The binder in this study, a nanobody, covered a patch of plant ribosomal protein L18 made up of a helical stretch near the start of the chain, nearby loops and the C-terminal tail. All structures and outcomes came from computational prediction, and real binding may differ.

The target sequence: MLRRSAEFAPVCFHSNHSPMTRVTKYLKPYVLKMFFSNKYVSAQVVHSPTSTTVIAASSQEKLLRGELPNTADVAAAAKIGQILAERLKLKEIPAVAFELERGERYHGKRKALVDSLRESGVKLI

The starting nanobody, numbered sequentially along its chain: QVQLQESGGGLVQAGGSLRLSCAASGTIYDLLIMGWYRQAPGKEREFVAAILDNGRAWYADSVKGRFTISRDNAKNTVYLQMNSLKPEDTAVYYCAVNASEEGSEEYYEYWGQGTQVTVSS

Backbone model:
């Protein structure tokens, strides 16, 4: 009887070797891209078939710059996720995909933005 | 588990039409995206069309205007209406879905076995 979770195999194995099928790029027309600088947080959603940005949000936007005490921290990232979710909902895009680039980790600002997006009702595929 | 069953492939003359069907069954919680891919001999598998559970669809440029994807959410079934078929459309057509199973927050890909479409000159 095996009771392992994804958390239970840290050193031995990545979950991407699971017998379950994985999310495929073939079914990922909307891709989230995030950018974090010392000054700003931004994100965009690209429609891959046309290589066009369909939604974007940035802490550089005039209204957000006035609302955010810090435009580059974890709280700013979470706010950008929330705003992005609102804009995605208006365009009736229910889900986005993202992949960690080489050297990227799922923590900090990236985690805050993505978690905020998920909590706002956008499915992560 | 989620299983996919394709049907509707066959042999057709150039300019003709075919309608592919793919029914999904099993422990499905959220059948979010259903789609079609194809693979011709000696070529890489390529995207054809996909459709969200809300009906929004997108197509490869090579099939726009000739192919129409649709789905029946009550039957967990996706369709591909292929019109004005060309010999270049000859391929094995695969149903694929992005879905979550009961009790999971994760989405996975599931693939059918494929159905042959042959368009003769």
């Amino acid at each position: 009887m095996l009771r392992r979770s994804a958390e239970f195999a840290p050193v031995c194995f990545h979950s991407n070797h699971s017998p379950m099928t994985r999310v495929t790029k073939y079914l990922k027309p909307y891709v989230l891209k995030m950018f974090f600088s010392n000054k700003y947080v931004s994100a965009q959603v690209v429609h891959s078939p046309t290589s066009t940005t369909v939604i974007a949000a940035s802490s550089q936007e005039k209204l957000l710059r006035g609302e955010l005490p810090n435009t580059a921290d974890v709280a700013a990232a979470a706010k950008i996720g929330q705003i992005l979710a609102e804009r995605l909902k208006l365009k009736e895009i229910p889900a986005v995909a993202f992949e960690l680039e080489r050297g990227e980790r799922y923590h900090g600002k990236r985690k805050a933005l993505v978690d905020s997006l998920r909590e706002s009702g956008v499915k992560l595929i | 588990q989620v299983q996919l069953q394709e049907s509707g492939g066959g042999l057709v003359q150039a300019g003709g039409s075919l309608r592919l069907s793919c029914a999904a069954s099993g422990t499905i919680y959220d059948l979010l995206i259903m789609g079609w891919y194809r693979q011709a001999p000696g070529k890489e598998r390529e995207f054809v069309a996909a459709i969200l559970d809300n009906g929004r669809a997108w197509y490869a440029d090579s099939v726009k205007g000739r192919f129409t994807i649709s789905r029946d959410n009550a039957k967990n079934t996706v369709y591909l209406q292929m019109n004005s078929l060309k010999p270049e459309d000859t391929a094995v057509y695969y149903c694929a879905v992005n879905a979550s199973e009961e009790g999971s927050e994760e989405y996975y890909e599931y693939w059918g076995q494929g159905t042959q479409v042959t368009v003769s000159s």

At the outset, the binder's CDR3 lay against the target's Met20, Arg22, Val23, Thr24 and Ile125. CDR1 touched Leu27 and Ile125, while CDR2 reached Pro29, Lys91, Glu92 and Pro94. The binder's Asp30 and Asp53 formed salt bridges with target Lys123. All mutations below were in the binder.

## Design 1: Tyr107Ile

Tyr107, in CDR3, rested against the target's Ile125. In the model, Tyr107Ile appeared to leave the binder far worse at binding. No reliable pose emerged. Isoleucine is hydrophobic but may have lacked the ring's reach and flat face.

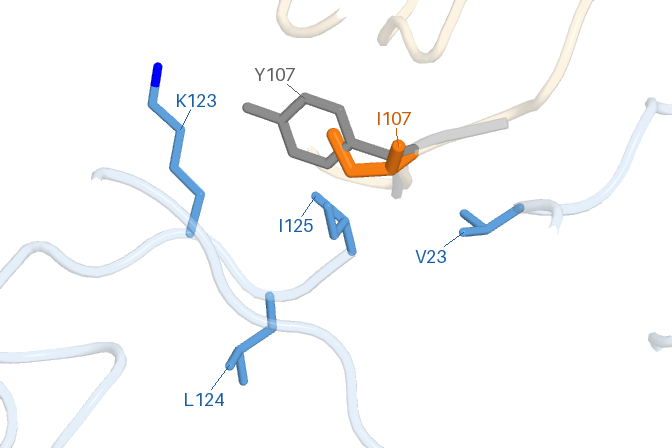
Tyr107Ile on the earlier pose, with the old side chain gray, the new one orange and target Val23, Lys123, Leu124 and Ile125 blue. In every panel, a dashed line is a polar contact in that particular model; only those that persist from model to model count as bonds in the text.

## Design 2: Asn98Ser

Asn98, in CDR3, only grazed the target's Val23, Leu27 and Ile125. Following Asn98Ser, predicted binding was weaker. The variant could not be placed with confidence, and such faint original contacts did not explain the loss.

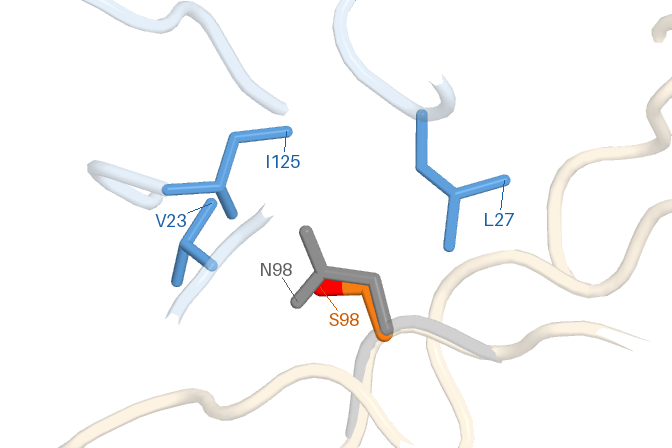
Asn98Ser on the earlier pose, near target Val23, Leu27 and Ile125.

## Design 3: Trp58Phe and Glu109Tyr

Trp58, in CDR2, lay on the target's Pro29. Glu109, in CDR3, touched target Arg22, Val23 and Thr24, hydrogen-bonding to the last. Together, Trp58Phe and Glu109Tyr were predicted to loosen the binder's hold. The pose was uncertain. A smaller ring may have covered the proline less well, but either mutation could have been responsible.

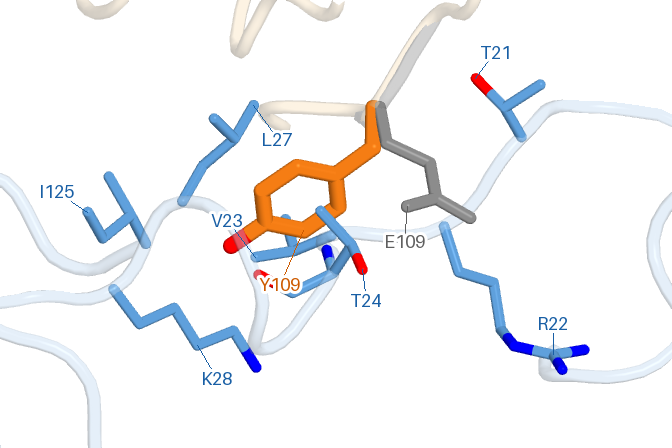
Glu109Tyr on the earlier pose, near target Arg22, Val23, Thr24 and Leu27.

## Design 4: Arg56Phe and Glu109Arg

Arg56, in CDR2, hydrogen-bonded to the backbone of target Lys91 and Glu92 and leaned on Glu92, while Glu109 lay along target Arg22 to Thr24. Relative to the starting design, Arg56Phe with Glu109Arg was expected to bind far worse. No dependable pose was found. Phenylalanine could not supply those hydrogen bonds, and the new arginine may have been repelled by target Arg22, though neither effect was isolated.

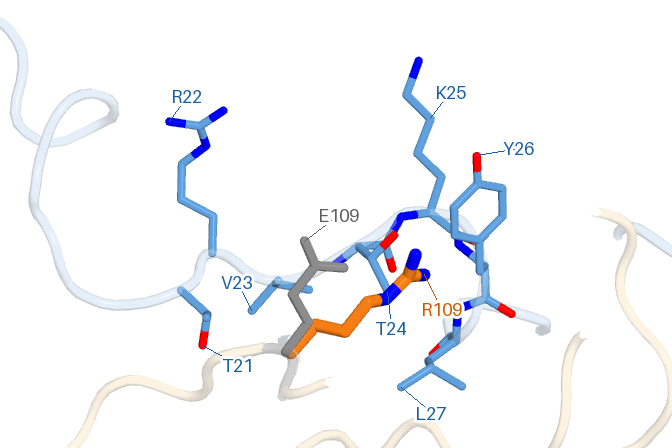
Glu109Arg on the earlier pose, near target Arg22, Thr24 and Lys25.

## Design 5: Tyr107Leu

Tyr107, the CDR3 contact with target Ile125, next became leucine. The effect of Tyr107Leu was a large drop in predicted affinity. The pose was again unresolved. Moving the branch farther from the backbone than in isoleucine apparently did not compensate for losing the ring.

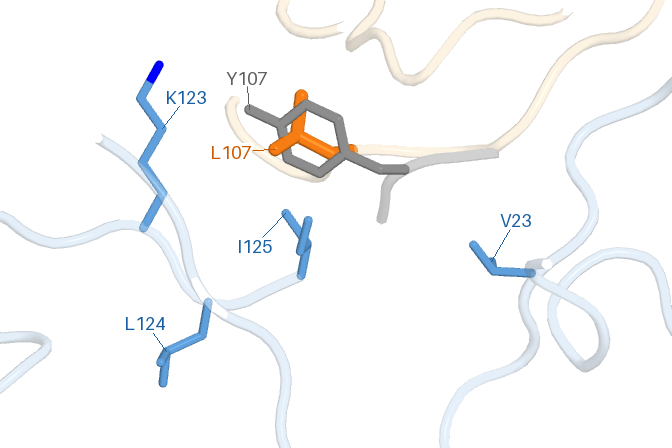
Tyr107Leu beside target Val23, Lys123, Leu124 and Ile125.

## Design 6: Tyr107Val

Tyr107Val put a still smaller side chain in place of the ring on target Ile125. In the model, binding appeared far worse, with no trustworthy pose. Together with isoleucine and leucine, this suggested that hydrophobicity alone was insufficient here.

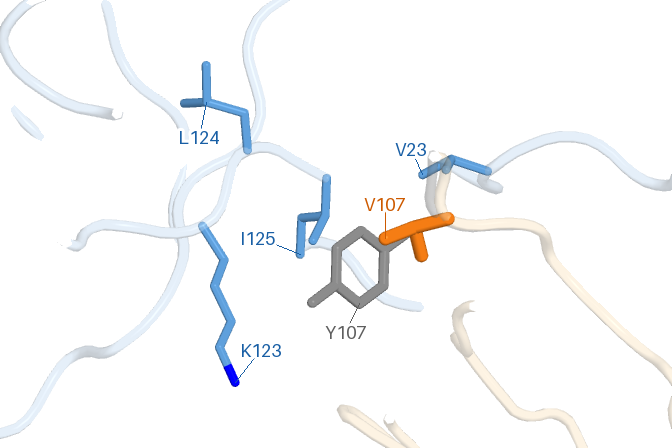
Tyr107Val on the earlier pose, near target Val23, Leu124 and Ile125.

## Design 7: Ile33Met

Ile33, in CDR1, sat against the target's Leu27. Following Ile33Met, the binder was predicted to bind more weakly, and its placement was uncertain. The long, flexible methionine may have fitted less well than a compact, branched side chain.

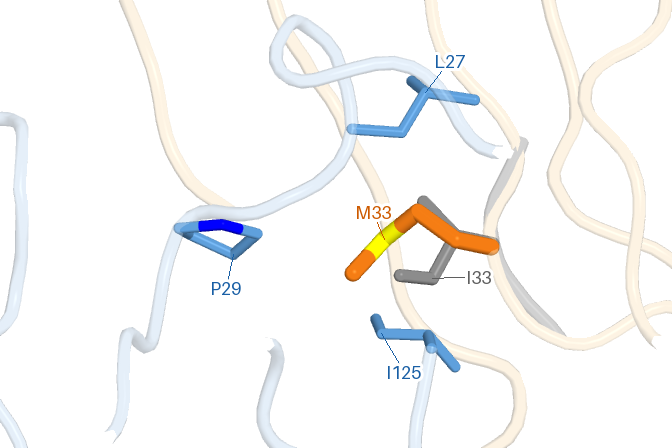
Ile33Met on the earlier pose, near target Leu27, Pro29 and Ile125.

## Design 8: Ile33Val and Glu109Phe

Ile33 touched target Leu27, and Glu109 ran along target Arg22 to Thr24. Ile33Val and Glu109Phe together tightened the predicted hold, making this the best design so far.

Val33 stayed on Leu27, and Phe109 settled against target Thr24, Leu27 and Lys28, while the binder's Arg56 stopped leaning on target Glu92. Burying the exposed leucine may have been worth more than the glutamate's hydrogen bond, although neither mutation was tested alone. The similar tyrosine in design 3 could have been hampered by its hydroxyl or by Trp58Phe.

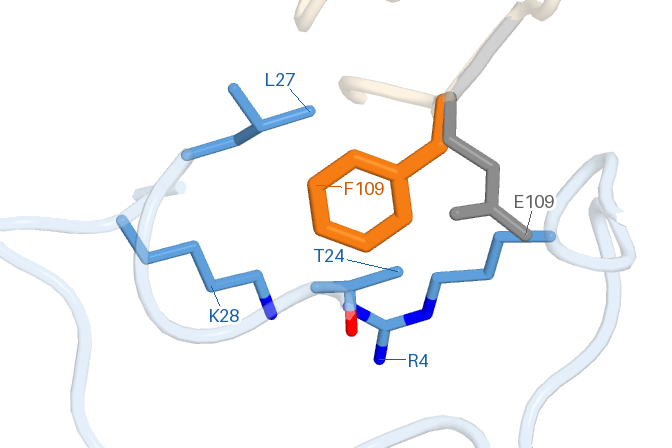
Glu109Phe beside target Thr24, Leu27 and Lys28, with the old binder laid onto the new pose.

## Design 9: Glu106Pro

Glu106, in CDR3, made no lasting contact with the target. Relative to design 8, Glu106Pro was predicted to bind better, and it was carried forward.

The proline made no lasting contact either, but the pose shifted and the binder's neighboring Glu105 gained a salt bridge with target Arg118. Proline restricts the backbone, so it may have held the loop in a favorable shape.

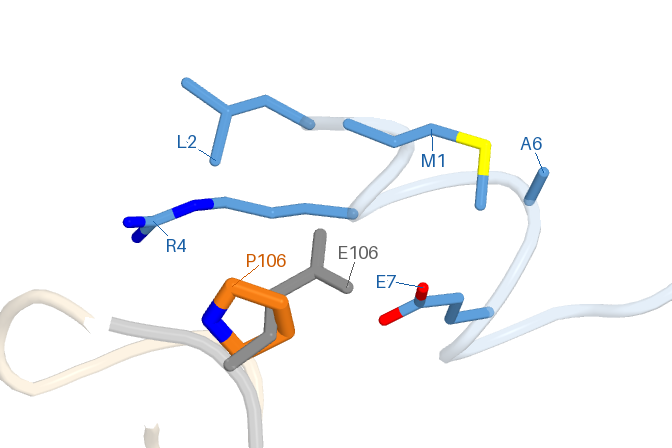
Glu106Pro near target Met1, Leu2, Arg4, Ala6 and Glu7.

## Design 10: Pro106Tyr and Phe109Pro

Pro106 had no steady partner, whereas Phe109 touched target Thr24, Leu27 and Lys28. Pro106Tyr with Phe109Pro lowered predicted affinity, and design 9 remained the best so far.

In a shifted pose, Tyr106 hydrogen-bonded to target Arg4 and touched Ala9. Pro109 retained only Thr24, and the salt bridge from binder Glu105 to target Arg118 disappeared. The new contacts apparently could not offset the losses.

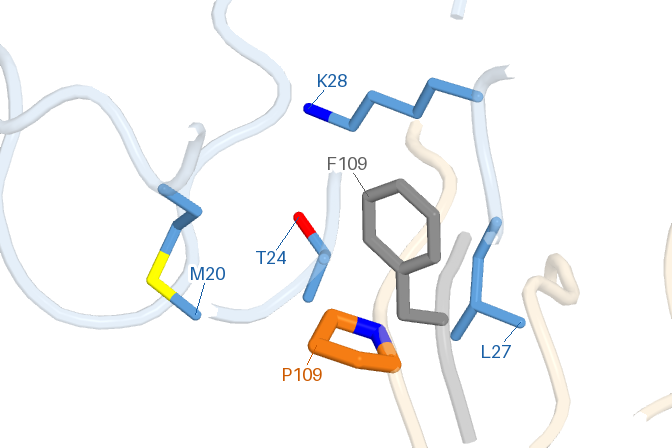
Phe109Pro beside target Met20, Thr24, Leu27 and Lys28.

## Design 11: Arg56Glu

By now, Arg56 hydrogen-bonded to target Tyr30 and the backbone of Lys91. In the model, Arg56Glu left binding about the same, and it was not adopted.

The pose moved, and Glu56 hydrogen-bonded to target Tyr30 and His47 while resting against Tyr30. Despite the charge reversal, one set of polar contacts seemed to substitute for another.

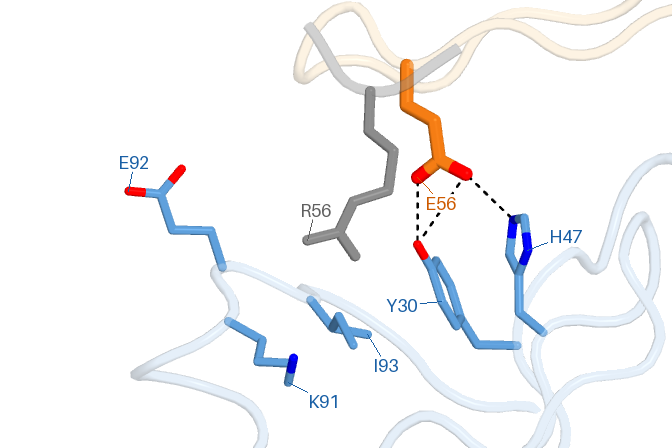
Arg56Glu among target Tyr30, His47, Lys91 and Glu92.

## Design 12: Leu32Val

Leu32, in CDR1, lay against the target's terminal Ile125. Following Leu32Val, predicted binding was stronger, and this became the best design so far.

Val32 kept that contact, and with a shift in pose the binder's Tyr107 also reached target Leu124. The shorter side chain may have let the tail nestle closer to CDR3.

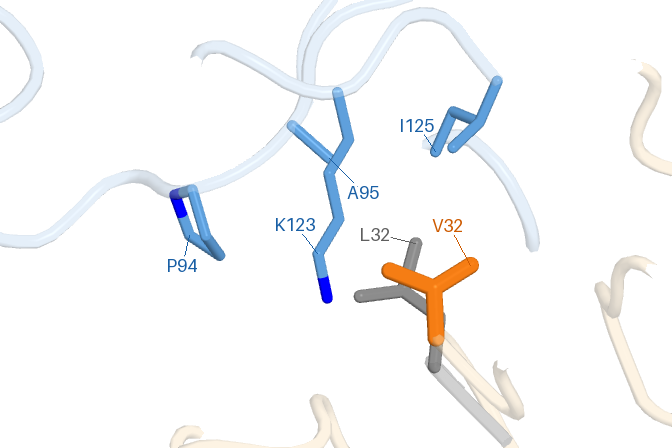
Leu32Val beside target Pro94, Ala95, Lys123 and Ile125.

## Design 13: Arg56Gln and Tyr107Thr

Arg56 bonded to target Tyr30 and the Lys91 backbone, and Tyr107 now covered target Leu124 and Ile125. Arg56Gln with Tyr107Thr was predicted to make the binder hold far less tightly, so design 12 stood.

Gln56 hydrogen-bonded to the backbone of target Glu92 instead. Thr107 touched only Ile125, and the binder's Trp111 picked up target Met20. Earlier results made the missing ring the likelier cause, though the glutamine may have contributed.

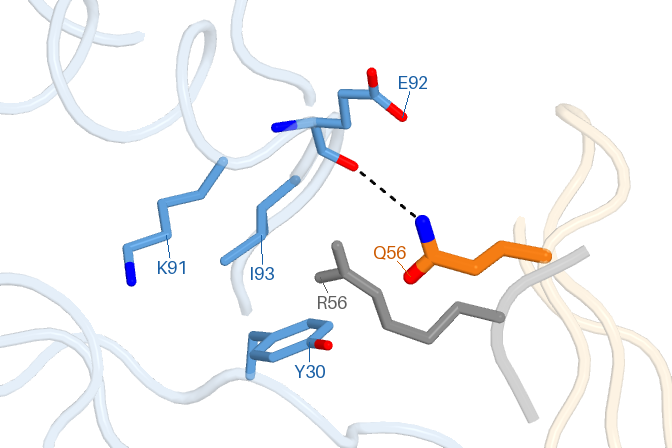
Arg56Gln near target Tyr30, Lys91, Glu92 and Ile93.

## Design 14: Ala50Asp

Ala50, in CDR2, just brushed the target's Tyr26 and Leu27. Relative to design 12, Ala50Asp was expected to bind far worse and was dropped.

The binder shifted, with Asp50 touching and hydrogen-bonding to target Tyr30 and His47, and binder Phe47 meeting target His47, Pro49 and Thr50. However, binder Val33 left target Leu27, and binder Tyr37 lost target Val23. A larger, charged residue probably displaced the binder from the hydrophobic helix face, a cost that new contacts did not repay.

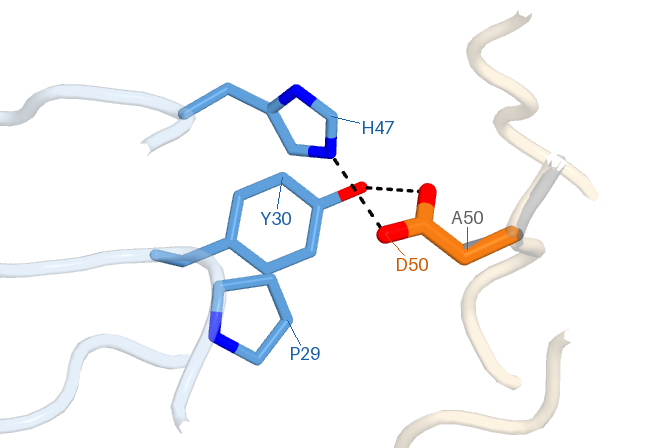
Ala50Asp near target Pro29, Tyr30 and His47, with the old binder laid onto the new pose.

## Design 15: Arg56Glu and Tyr110Ser

Arg56 still bonded to target Tyr30 and the Lys91 backbone, while Tyr110, in CDR3, only skimmed target Arg3. Arg56Glu with Tyr110Ser raised predicted affinity, and both were carried forward.

Glu56 again engaged target Tyr30 and His47, and Ser110 had no steady partner. As the pose adjusted, binder Asn98 closed onto target Leu27, binder Phe109 exchanged target Lys28 for Val23, and binder Tyr108 left target Glu7. Because Arg56Glu alone had been neutral, removing the tyrosine may have helped CDR3 settle. That earlier test preceded Leu32Val, however, so the credit remained uncertain.

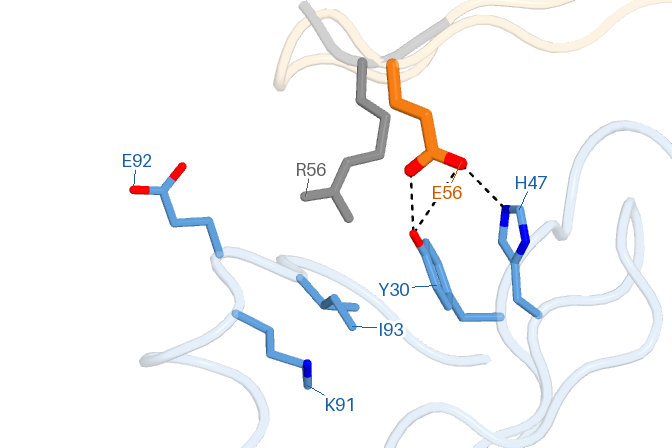
Arg56Glu beside target Tyr30, His47, Lys91 and Glu92.

## Design 16: Glu105Leu and Tyr107Leu

Glu105, in CDR3, formed a salt bridge with target Arg118, and Tyr107 covered target Leu124 and Ile125. In the model, Glu105Leu with Tyr107Leu appeared far worse at binding, so design 15 was retained.

Leu105 touched Arg118 and Leu124 but could not pair charges, while Leu107 kept the tyrosine's partners. In the altered pose, binder Asn98 lost its hydrogen bond to the target's Leu27 backbone, and binder Phe109 lost target Val23. Tyr107Leu had already been costly alone, so the salt bridge's value could not be judged.

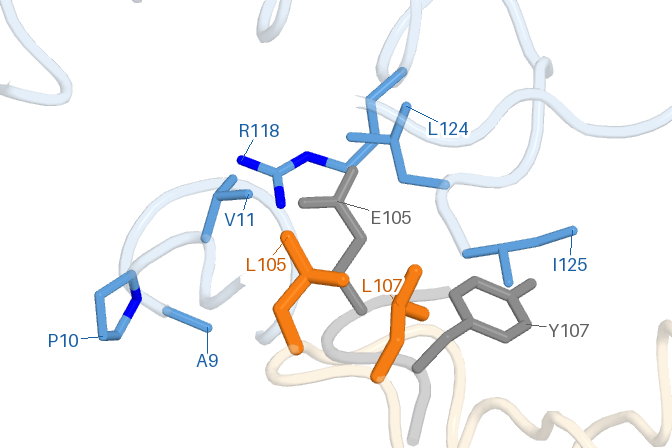
Glu105Leu and Tyr107Leu near target Arg118, Leu124 and Ile125, with the old binder laid onto the new pose.

## Design 17: Asn54Leu and Asn98Ala

Asn54, in CDR2, hydrogen-bonded to the backbone of target Glu92 and touched Pro94. Asn98 lay against target Leu27 and bonded to its backbone. Following Asn54Leu and Asn98Ala, predicted binding was far weaker, and neither was kept.

Leu54 scarcely reached Glu92, Ala98 had no stable contact, and the shifted binder lost the contact between its Phe109 and target Val23. Neither new side chain can hydrogen-bond, which probably mattered, though their shares were not separated.

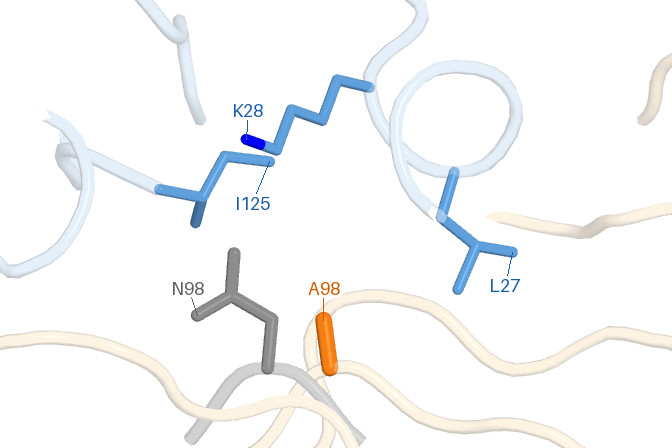
Asn98Ala near target Leu27, Lys28 and Ile125.

## Design 18: Ala50Phe

Ala50 lay just within reach of target Tyr26 and Leu27. Ala50Phe was predicted to loosen the binder's hold greatly and was not kept.

Phe50 pressed against both residues, but the pose moved. Binder Trp58 lost its hydrogen bond to the target's Tyr26 backbone, and binder Phe109 traded target Val23 for Lys28. Since aspartate had also fared badly, the likely problem was lack of room.

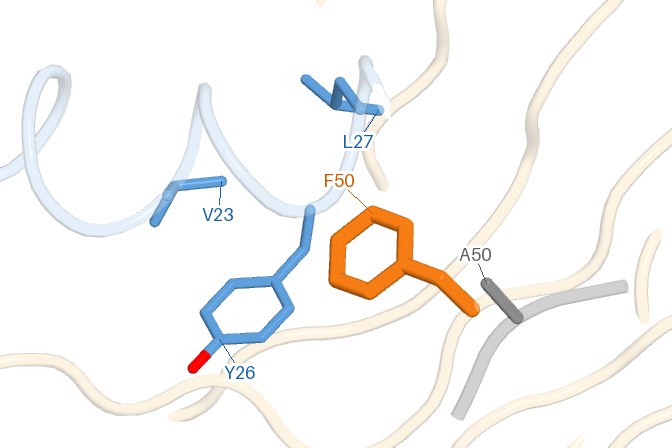
Ala50Phe beside target Val23, Tyr26 and Leu27.

## What the predictions favored

Design 15 was the best overall, with a confidently modelled interface and far better predicted binding than the start. It carried Leu32Val, Ile33Val, Arg56Glu, Glu106Pro, Glu109Phe and Tyr110Ser.

Its sequence: QVQLQESGGGLVQAGGSLRLSCAASGTIYDLVVMGWYRQAPGKEREFVAAILDNGEAWYADSVKGRFTISRDNAKNTVYLQMNSLKPEDTAVYYCAVNASEEGSEPYYFSWGQGTQVTVSS

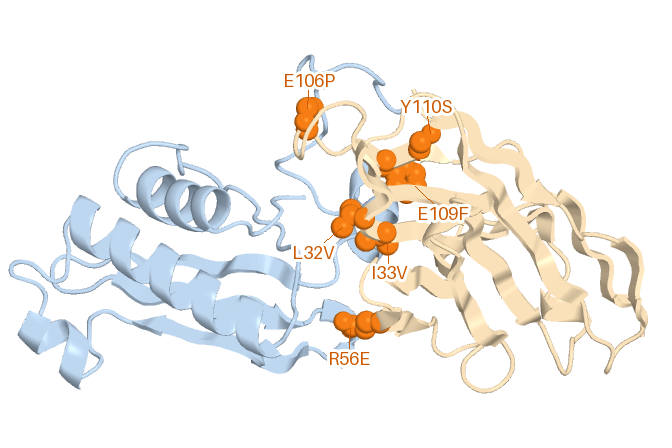
The final complex, with the target pale blue, the binder pale orange and the side chains that differ from the start as orange spheres.

The predictions favored close hydrophobic cover of the target's helix around Val23 and Leu27, supplied by the binder's Val33, Tyr37 and Phe109, with Trp58 on target Pro29 and Pro49. The target's tail, Leu124 and Ile125, was best served by tyrosine at binder position 107 and a compact valine at 32. Proline was favored at binder position 106, apparently for loop shape.

Around this core, the favored design matched the target's basic residues with acidic ones, although these pairings were not tested singly: binder Asp30 and Asp53 met Lys123, Glu44 met Arg22, and Glu105 met Arg118. Binder Asn54 and Asn98 hydrogen-bonded to the target backbone, and Glu56 to target Tyr30 and His47, though arginine had served about equally well at 56.

Within the binder, the predictions argued against aliphatic replacements for Tyr107, methionine at 33, shortening Asn98, and enlarging Ala50, where new contacts came at the expense of the existing fit against the target's helix.